# Substitutions in a minibinder against the thioesterase YigI

The target is the medium/long-chain acyl-CoA thioesterase YigI from Crocinitomicaceae.

Target sequence: MIDQDIVELYKHSNQFGKEIDLQYDILPDGEVINRITIGQKHLATPVAAHGGVMAALADSTLGVAALAVSQKNGNLVSTVEFKINYLKPALLGDTIRGISRVRQVGKKLIFVEADFVNQKDELVATASGTFNQYPFTKVFNF

Starting binder sequence: SRRIRRAKRIAYRLIRLVERLGRATGDEARAERIVDRIYQRLFLFILAERRREAEERAARGEDQ

Folding the sequences together gives this model.
């Protein structure tokens, strides 16, 4: 059973996420939707978000999905790599939601895919990434 | 687990108290910082507990 509070607890440590107004919606089945509403601070041009904002949303969407799996055994995750495909611009006022799917869970590696849709359910981006899971106690002496 | 459930109950009770004190004193920014630390400590506690449980399962051959 996925502990739906793990994302809420992580959120309080994620200061970068706070700076970019990253939000989380925990669905009844335990799925976590990451989202950002594009405001002035996200813009690269007068109308469009910087690609780095979408990349941050993607890393978070993929990583939170991986963490939801790894935390069951007391493991953290770190990003090995991810790729994002920018398909449509994210415009001022858009709310972009990241919808993830965990595709493979190995002993060390977790592979995740995600789609990013705007408020009109149009596909704005896709992403996939590989995450390394490692024991929490290996990094912090408890 | 029972230890995790107990830790959550204690932490959420403390969070509610700190939030009330922040509103009562008008120092909501400080209260938010304290609440963030409580959540962070709970997060670390849960991870440590689950790591120990996983190691115990592996030692008994119950992995997977």

Every structure and outcome here is computed, and none comes from a binding measurement.

## 1. Y39I

Y39I is inferior by the score, so the starting sequence remains the working design. Binder Tyr39, in helix 2, rests against target Leu9 and His12, whereas the variant cannot be placed reliably on the target. A shorter, branched isoleucine probably cannot cover both residues as the ring does.

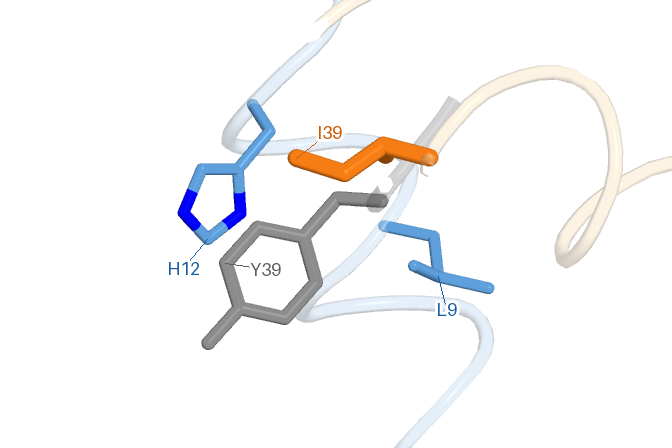
Y39I, with the old side chain in gray, the new one in orange, and target Leu9 and His12 in blue. These views use one predicted model apiece and draw its polar contacts as dashes; a bond that most other predictions lack is treated as absent in the text.

## 2. Y12N+L44W+R50D

Y12N+L44W+R50D is expected to be a weaker binder. Binder Tyr12, in helix 1, only grazes target Leu9. In helix 2, Leu44 meets target Phe136 and Phe142, and Arg50 forms a salt bridge with target Asp3 and a hydrogen bond to Gln71. The variant has no dependable pose. Charge repulsion or tryptophan's bulk could be responsible, but their effects cannot be separated.

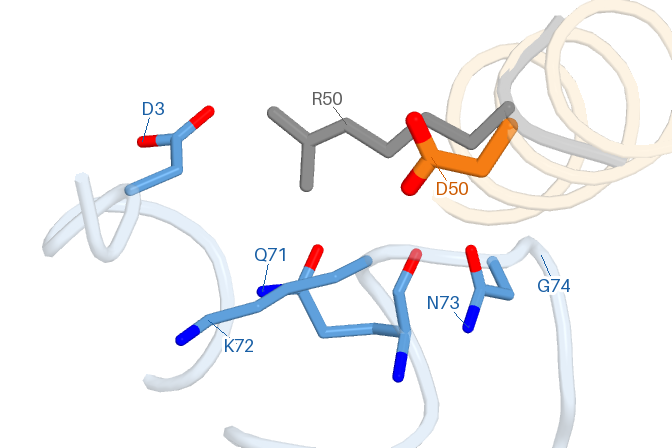
R50D near target Asp3 and Gln71, with the variant laid onto the working design's pose.

## 3. F43Q

By the score, F43Q is inferior. Binder Phe43, in helix 2, sits among target Ile6, Leu9, Tyr10, Leu67 and Leu76. With glutamine the binding mode becomes uncertain, plausibly because a polar amide is poorly suited to this hydrophobic patch.

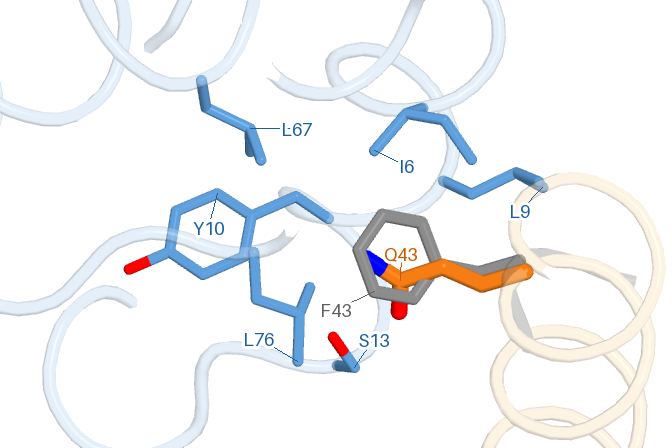
F43Q among target Ile6, Leu9, Tyr10, Leu67 and Leu76.

## 4. K8N+I46V

K8N+I46V is superior by the score and becomes the working design. In binder helix 1, Lys8 gives up a salt bridge with target Asp5, and Asn8 merely brushes target Ile2, Asp3 and Gln4. In helix 2, Ile46 hardly reaches target Leu9, while Val46 settles against target Ile6. The smaller side chain may fit better, though either substitution could supply the gain.

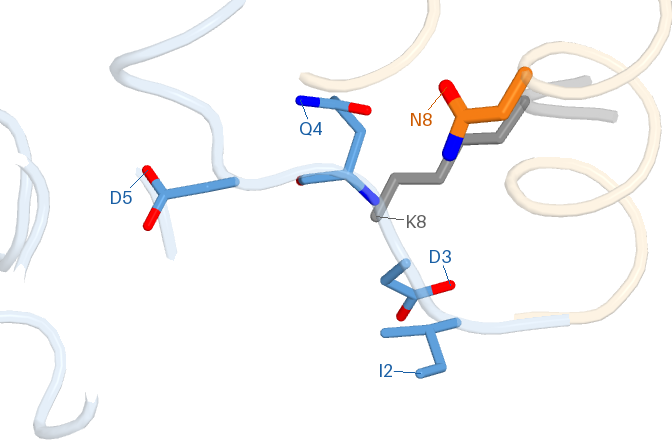
K8N beside target Ile2, Asp3, Gln4 and Asp5.

## 5. Q40D

Adding Q40D gives what is expected to be a stronger binder, and it is carried forward. Binder Gln40 simply lies against target Ser13; Asp40 hydrogen-bonds to it, a natural pairing for a carboxylate and a serine. Elsewhere, binder Asn8 gains a hydrogen bond to target Gln4, and binder Arg50 gains one to that residue's backbone along with a salt bridge to target Asp3. The benefit may therefore be partly indirect.

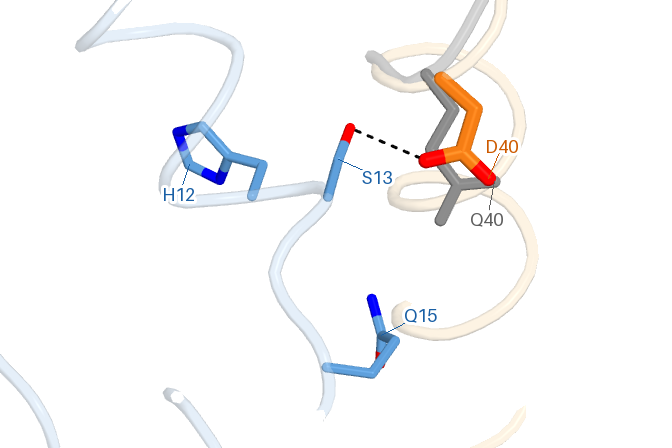
Q40D beside target His12, Ser13 and Gln15.

## 6. V35A+L44M+R51G

V35A+L44M+R51G is superior by the score, and all three substitutions enter the working design. Binder position 35 has no lasting target contact before or after. Leu44 by now touches only target Phe136, whereas flexible Met44 also reaches target Phe142. Gly51 surrenders Arg51's hydrogen bonds to target Asn73 and Asn75, which suggests they are dispensable.

Binder Phe45 also picks up target Phe142, and binder Glu32 forms a salt bridge with target Lys18. Fuller coverage of the target's phenylalanines is a plausible explanation, but no substitution is tested alone.

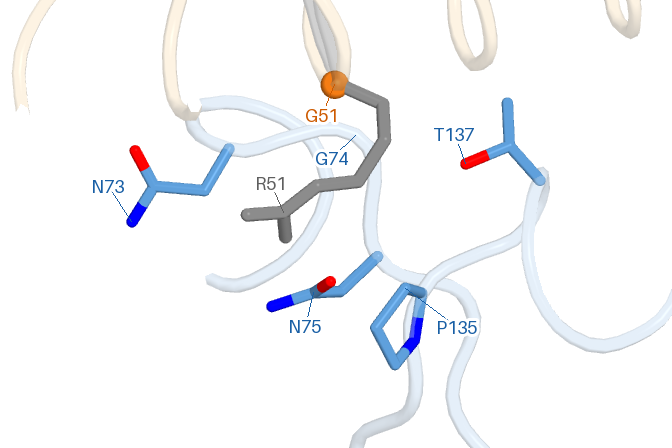
R51G near target Asn73, Gly74, Asn75 and Pro135.

## 7. F43I+L47Y

F43I+L47Y is expected to be a much weaker binder. Binder Phe43 and Leu47 share target Ile6 and Leu76, and Leu47 also meets target Gln71, Gly74 and Phe136. No trustworthy complex emerges for the variant. Removing one ring may leave a gap, while adding another may crowd the neighbouring site.

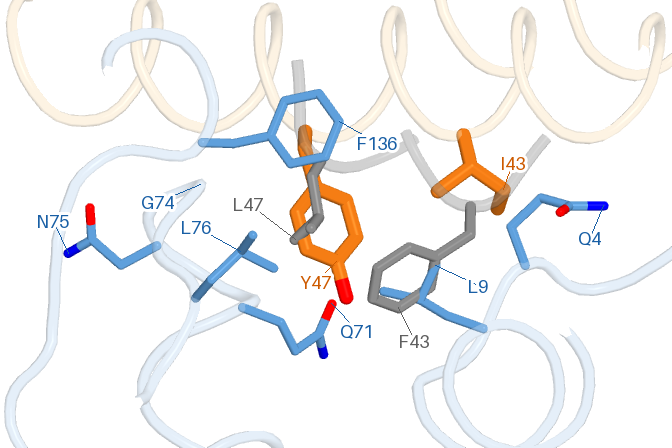
F43I+L47Y with target Leu9, Gln71, Leu76 and Phe136.

## 8. D40V+M44I

D40V+M44I proves inferior by the score. Binder Val40 touches target Ser13 but lacks aspartate's hydrogen bond. Ile44 keeps target Phe136 and loses Phe142, as binder Phe45 also loses that ring. Meanwhile, binder Asp36 shifts its hydrogen bond from target Gln15 to His12. Either the polar changes or the reduced aromatic coverage could explain the decline.

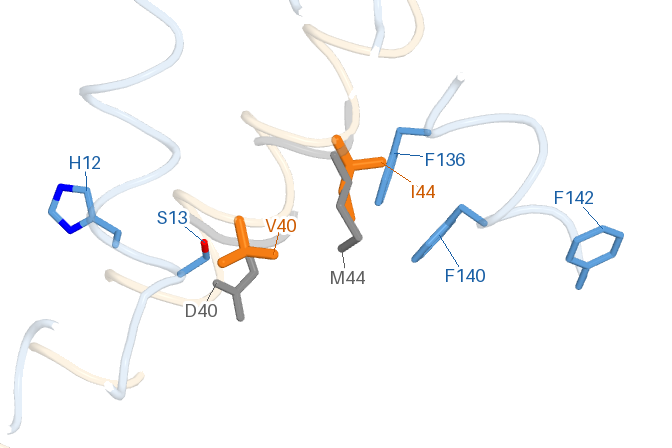
D40V+M44I with target Ser13, Phe136 and Phe142.

## 9. N8R+L47M

With N8R+L47M, a much weaker binder is expected. Binder position 8 trades its hydrogen bond to target Gln4 for a salt bridge with Asp5, while binder Met47 keeps leucine's partners and adds target Asn75. However, binder Ser1, Ile4 and Arg50 all let go of target Asp3, with Arg50 turning to target Asp5. That rearrangement may cost more than the new contacts return.

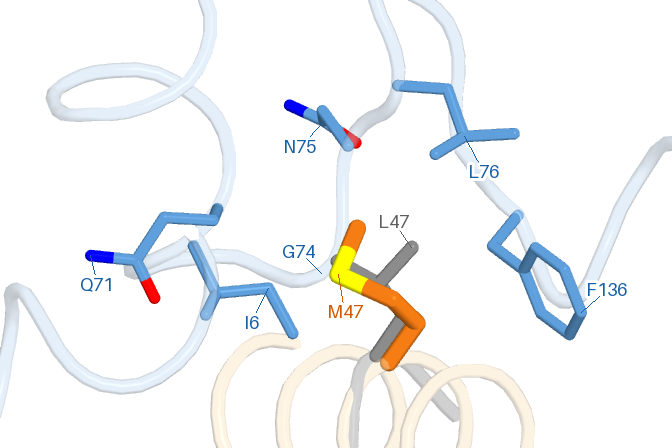
L47M among target Ile6, Gln71, Asn75, Leu76 and Phe136.

## 10. E32F+M44E

E32F+M44E is far inferior by the score. Phenylalanine cannot reproduce binder Glu32's salt bridge with target Lys18, and Glu44 puts a charge where methionine lies against target Phe136 and Phe142. Both look chemically unfavorable, although the variant's placement is too uncertain to show new contacts.

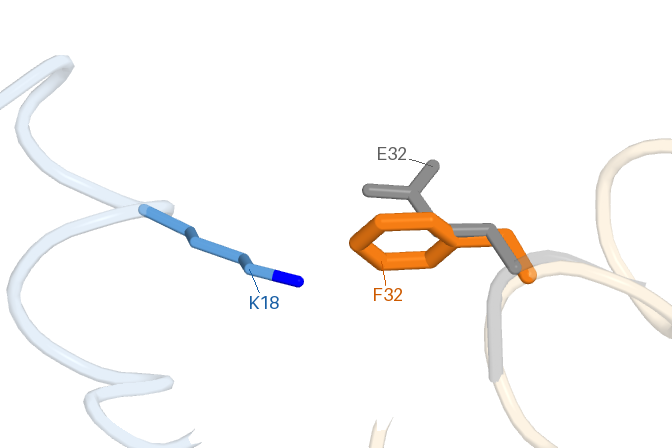
E32F beside target Lys18, with the variant laid onto the working design's pose.

## 11. D36P+V46I

D36P+V46I is expected to bind much more weakly. Binder Asp36 hydrogen-bonds to target Gln15 and pairs with target Lys18; Pro36 only skims them, and binder Glu32 loses its bridge to that lysine too. Binder Ile46 meets target Gln4 and Ile6 just as valine does. Proline, which can also distort a helix, is the likelier cause, but it is not isolated.

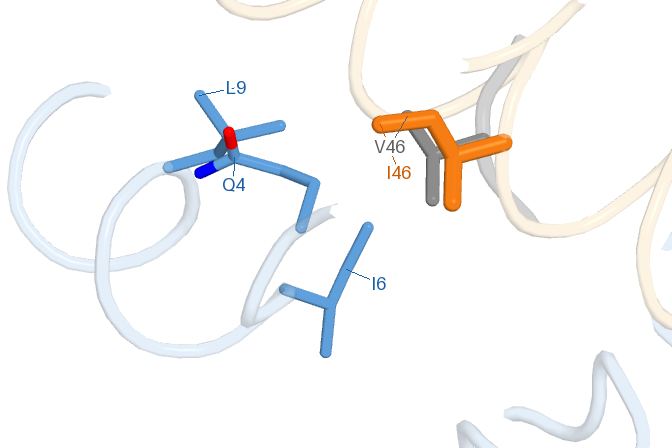
V46I beside target Gln4, Ile6 and Leu9.

## 12. L47F+R50N

By the score, L47F+R50N is far inferior. Binder Phe47 retains leucine's contacts and adds target Leu67 and Asn75. Short, neutral Asn50 bonds only to the backbone of target Gln71, without arginine's links to target Asp3 and Gln4. Binder Arg5 picks up target Asp3, while binder Asp36 loses target Gln15. The added contacts may fail to offset these losses, or the ring may itself fit poorly.

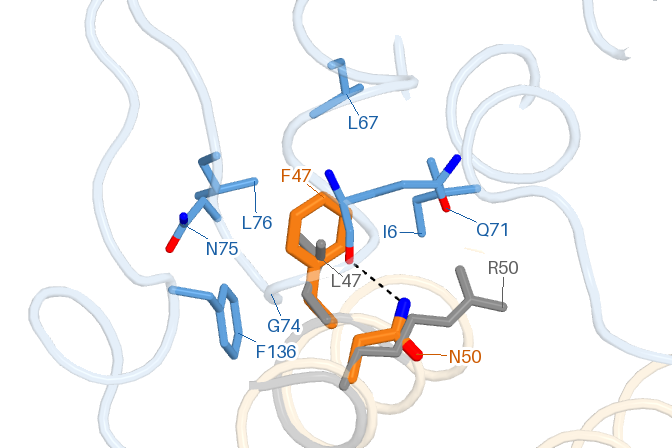
L47F+R50N with target Leu67, Gln71, Asn75 and Leu76.

## 13. S1T+N8A+L42R

A weaker binder is expected from S1T+N8A+L42R. At the binder's N-terminus, Thr1 lacks Ser1's backbone hydrogen bond to target Asp3, and Ala8 lacks Asn8's bond to target Gln4. Binder Arg42 still leans on target Leu9, as leucine does, but brings a charge near that nonpolar residue. Any of these could contribute.

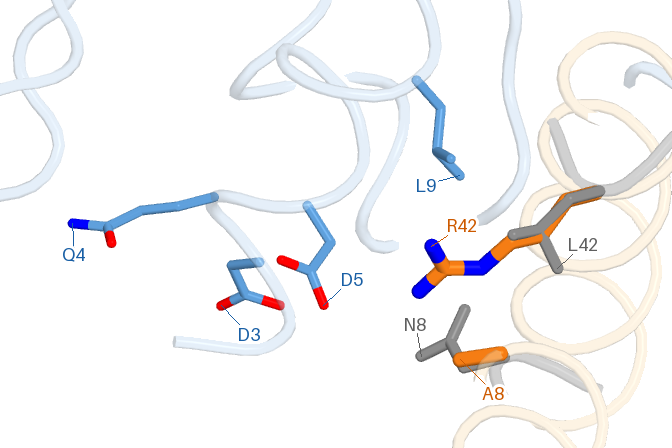
N8A+L42R with target Asp3, Gln4, Asp5 and Leu9.

## 14. F45L+E55R

F45L+E55R comes out far inferior by the score. Binder Phe45 lies against target Phe142, and binder Glu55 has only glancing contact with target Lys138. Neither replacement holds a steady contact. Losing the aromatic pairing may matter, as may placing a positive charge near the lysine.

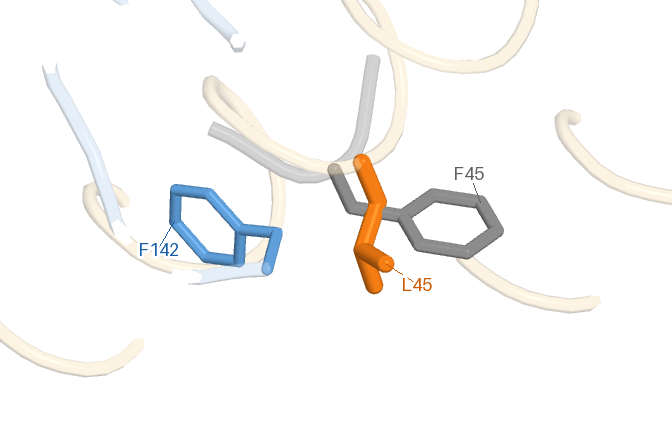
F45L beside target Phe142.

## 15. R50M

R50M is expected to be a much weaker binder. Binder Met50 touches target Ile6 in place of arginine's polar links to target Asp3, Gln4 and Gln71. Binder Ile4, Phe45 and Leu47 also lose contact with target Asp3, Phe142 and Gln71, respectively. This single substitution suggests that Arg50 helps hold the wider interface in position.

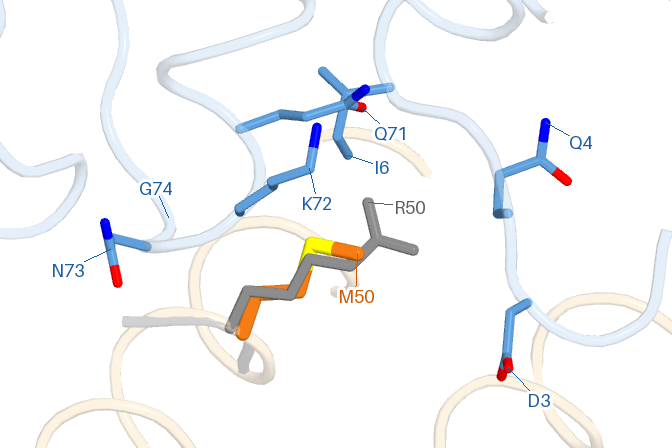
R50M near target Asp3, Gln4, Ile6 and Gln71.

## 16. R50L

R50L is far inferior by the score. Binder Leu50 finds target Ile6 and Phe136, but arginine's salt bridge and hydrogen bonds are gone, and binder Phe45 again parts from target Phe142. As with methionine, hydrophobic contact seems a poor exchange for a long, charged hydrogen-bond donor.

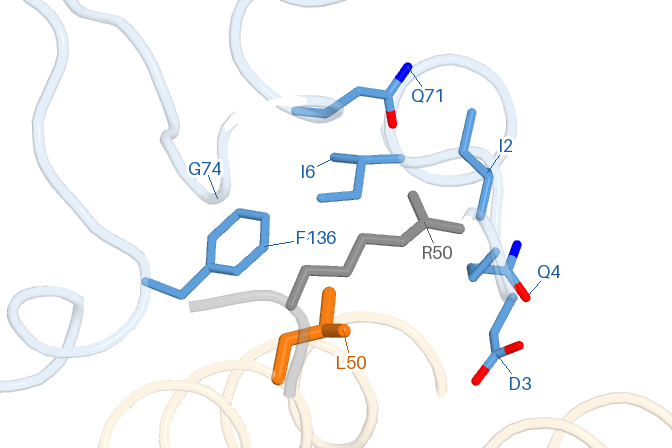
R50L near target Asp3, Ile6, Gln71 and Phe136.

## 17. Y39T

Y39T is expected to weaken binding greatly. Threonine replaces the binder ring that spans target Leu9 and His12, and the variant has no convincing bound arrangement. Nonpolar isoleucine and polar threonine both fall short here, which points to a need for tyrosine's broad surface. Their β-branching may also disfavor the helix.

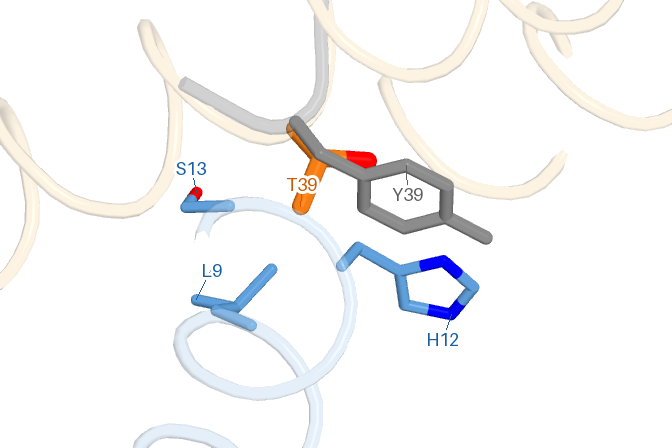
Y39T beside target Leu9, His12 and Ser13.

## The final design

The best design overall is variant 6, which carries K8N+V35A+Q40D+L44M+I46V+R51G. It is far superior to the start by the score, and its interface is predicted with confidence.

Final binder sequence: SRRIRRANRIAYRLIRLVERLGRATGDEARAERIADRIYDRLFMFVLAERGREAEERAARGEDQ

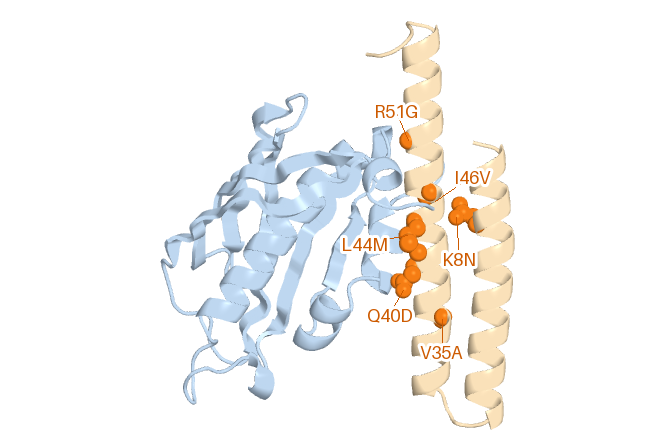
The final complex, with the target in pale blue, the binder in pale orange, and side chains that differ from the start as orange spheres.

## What this target wants from a binder

The predictions favor a hydrophobic face on binder helix 2. Aromatic Tyr39 covers target Leu9 and His12, while Phe43 and Leu47 fill the patch around target Ile6 and Leu76, with small Val46 alongside. Flexible Met44 reaches target Phe136 and shares target Phe142 with aromatic Phe45.

Around that face they favor specific polar partners: binder Arg50 for target Asp3, Gln4 and Gln71; Asp40 for target Ser13; Asn8 for target Gln4; and acidic Glu32 and Asp36 for target Lys18. Support is firmest at binder positions 39, 40, 43 and 50, where substitutions are tested singly.

The predictions disfavor replacing the binder's rings at 39 and 43 with smaller side chains, or Arg50 with a hydrophobic one. Combined variants also caution, less directly, against proline at 36, a negative charge at 44, loss of the ring at 45 and aromatic bulk at 47.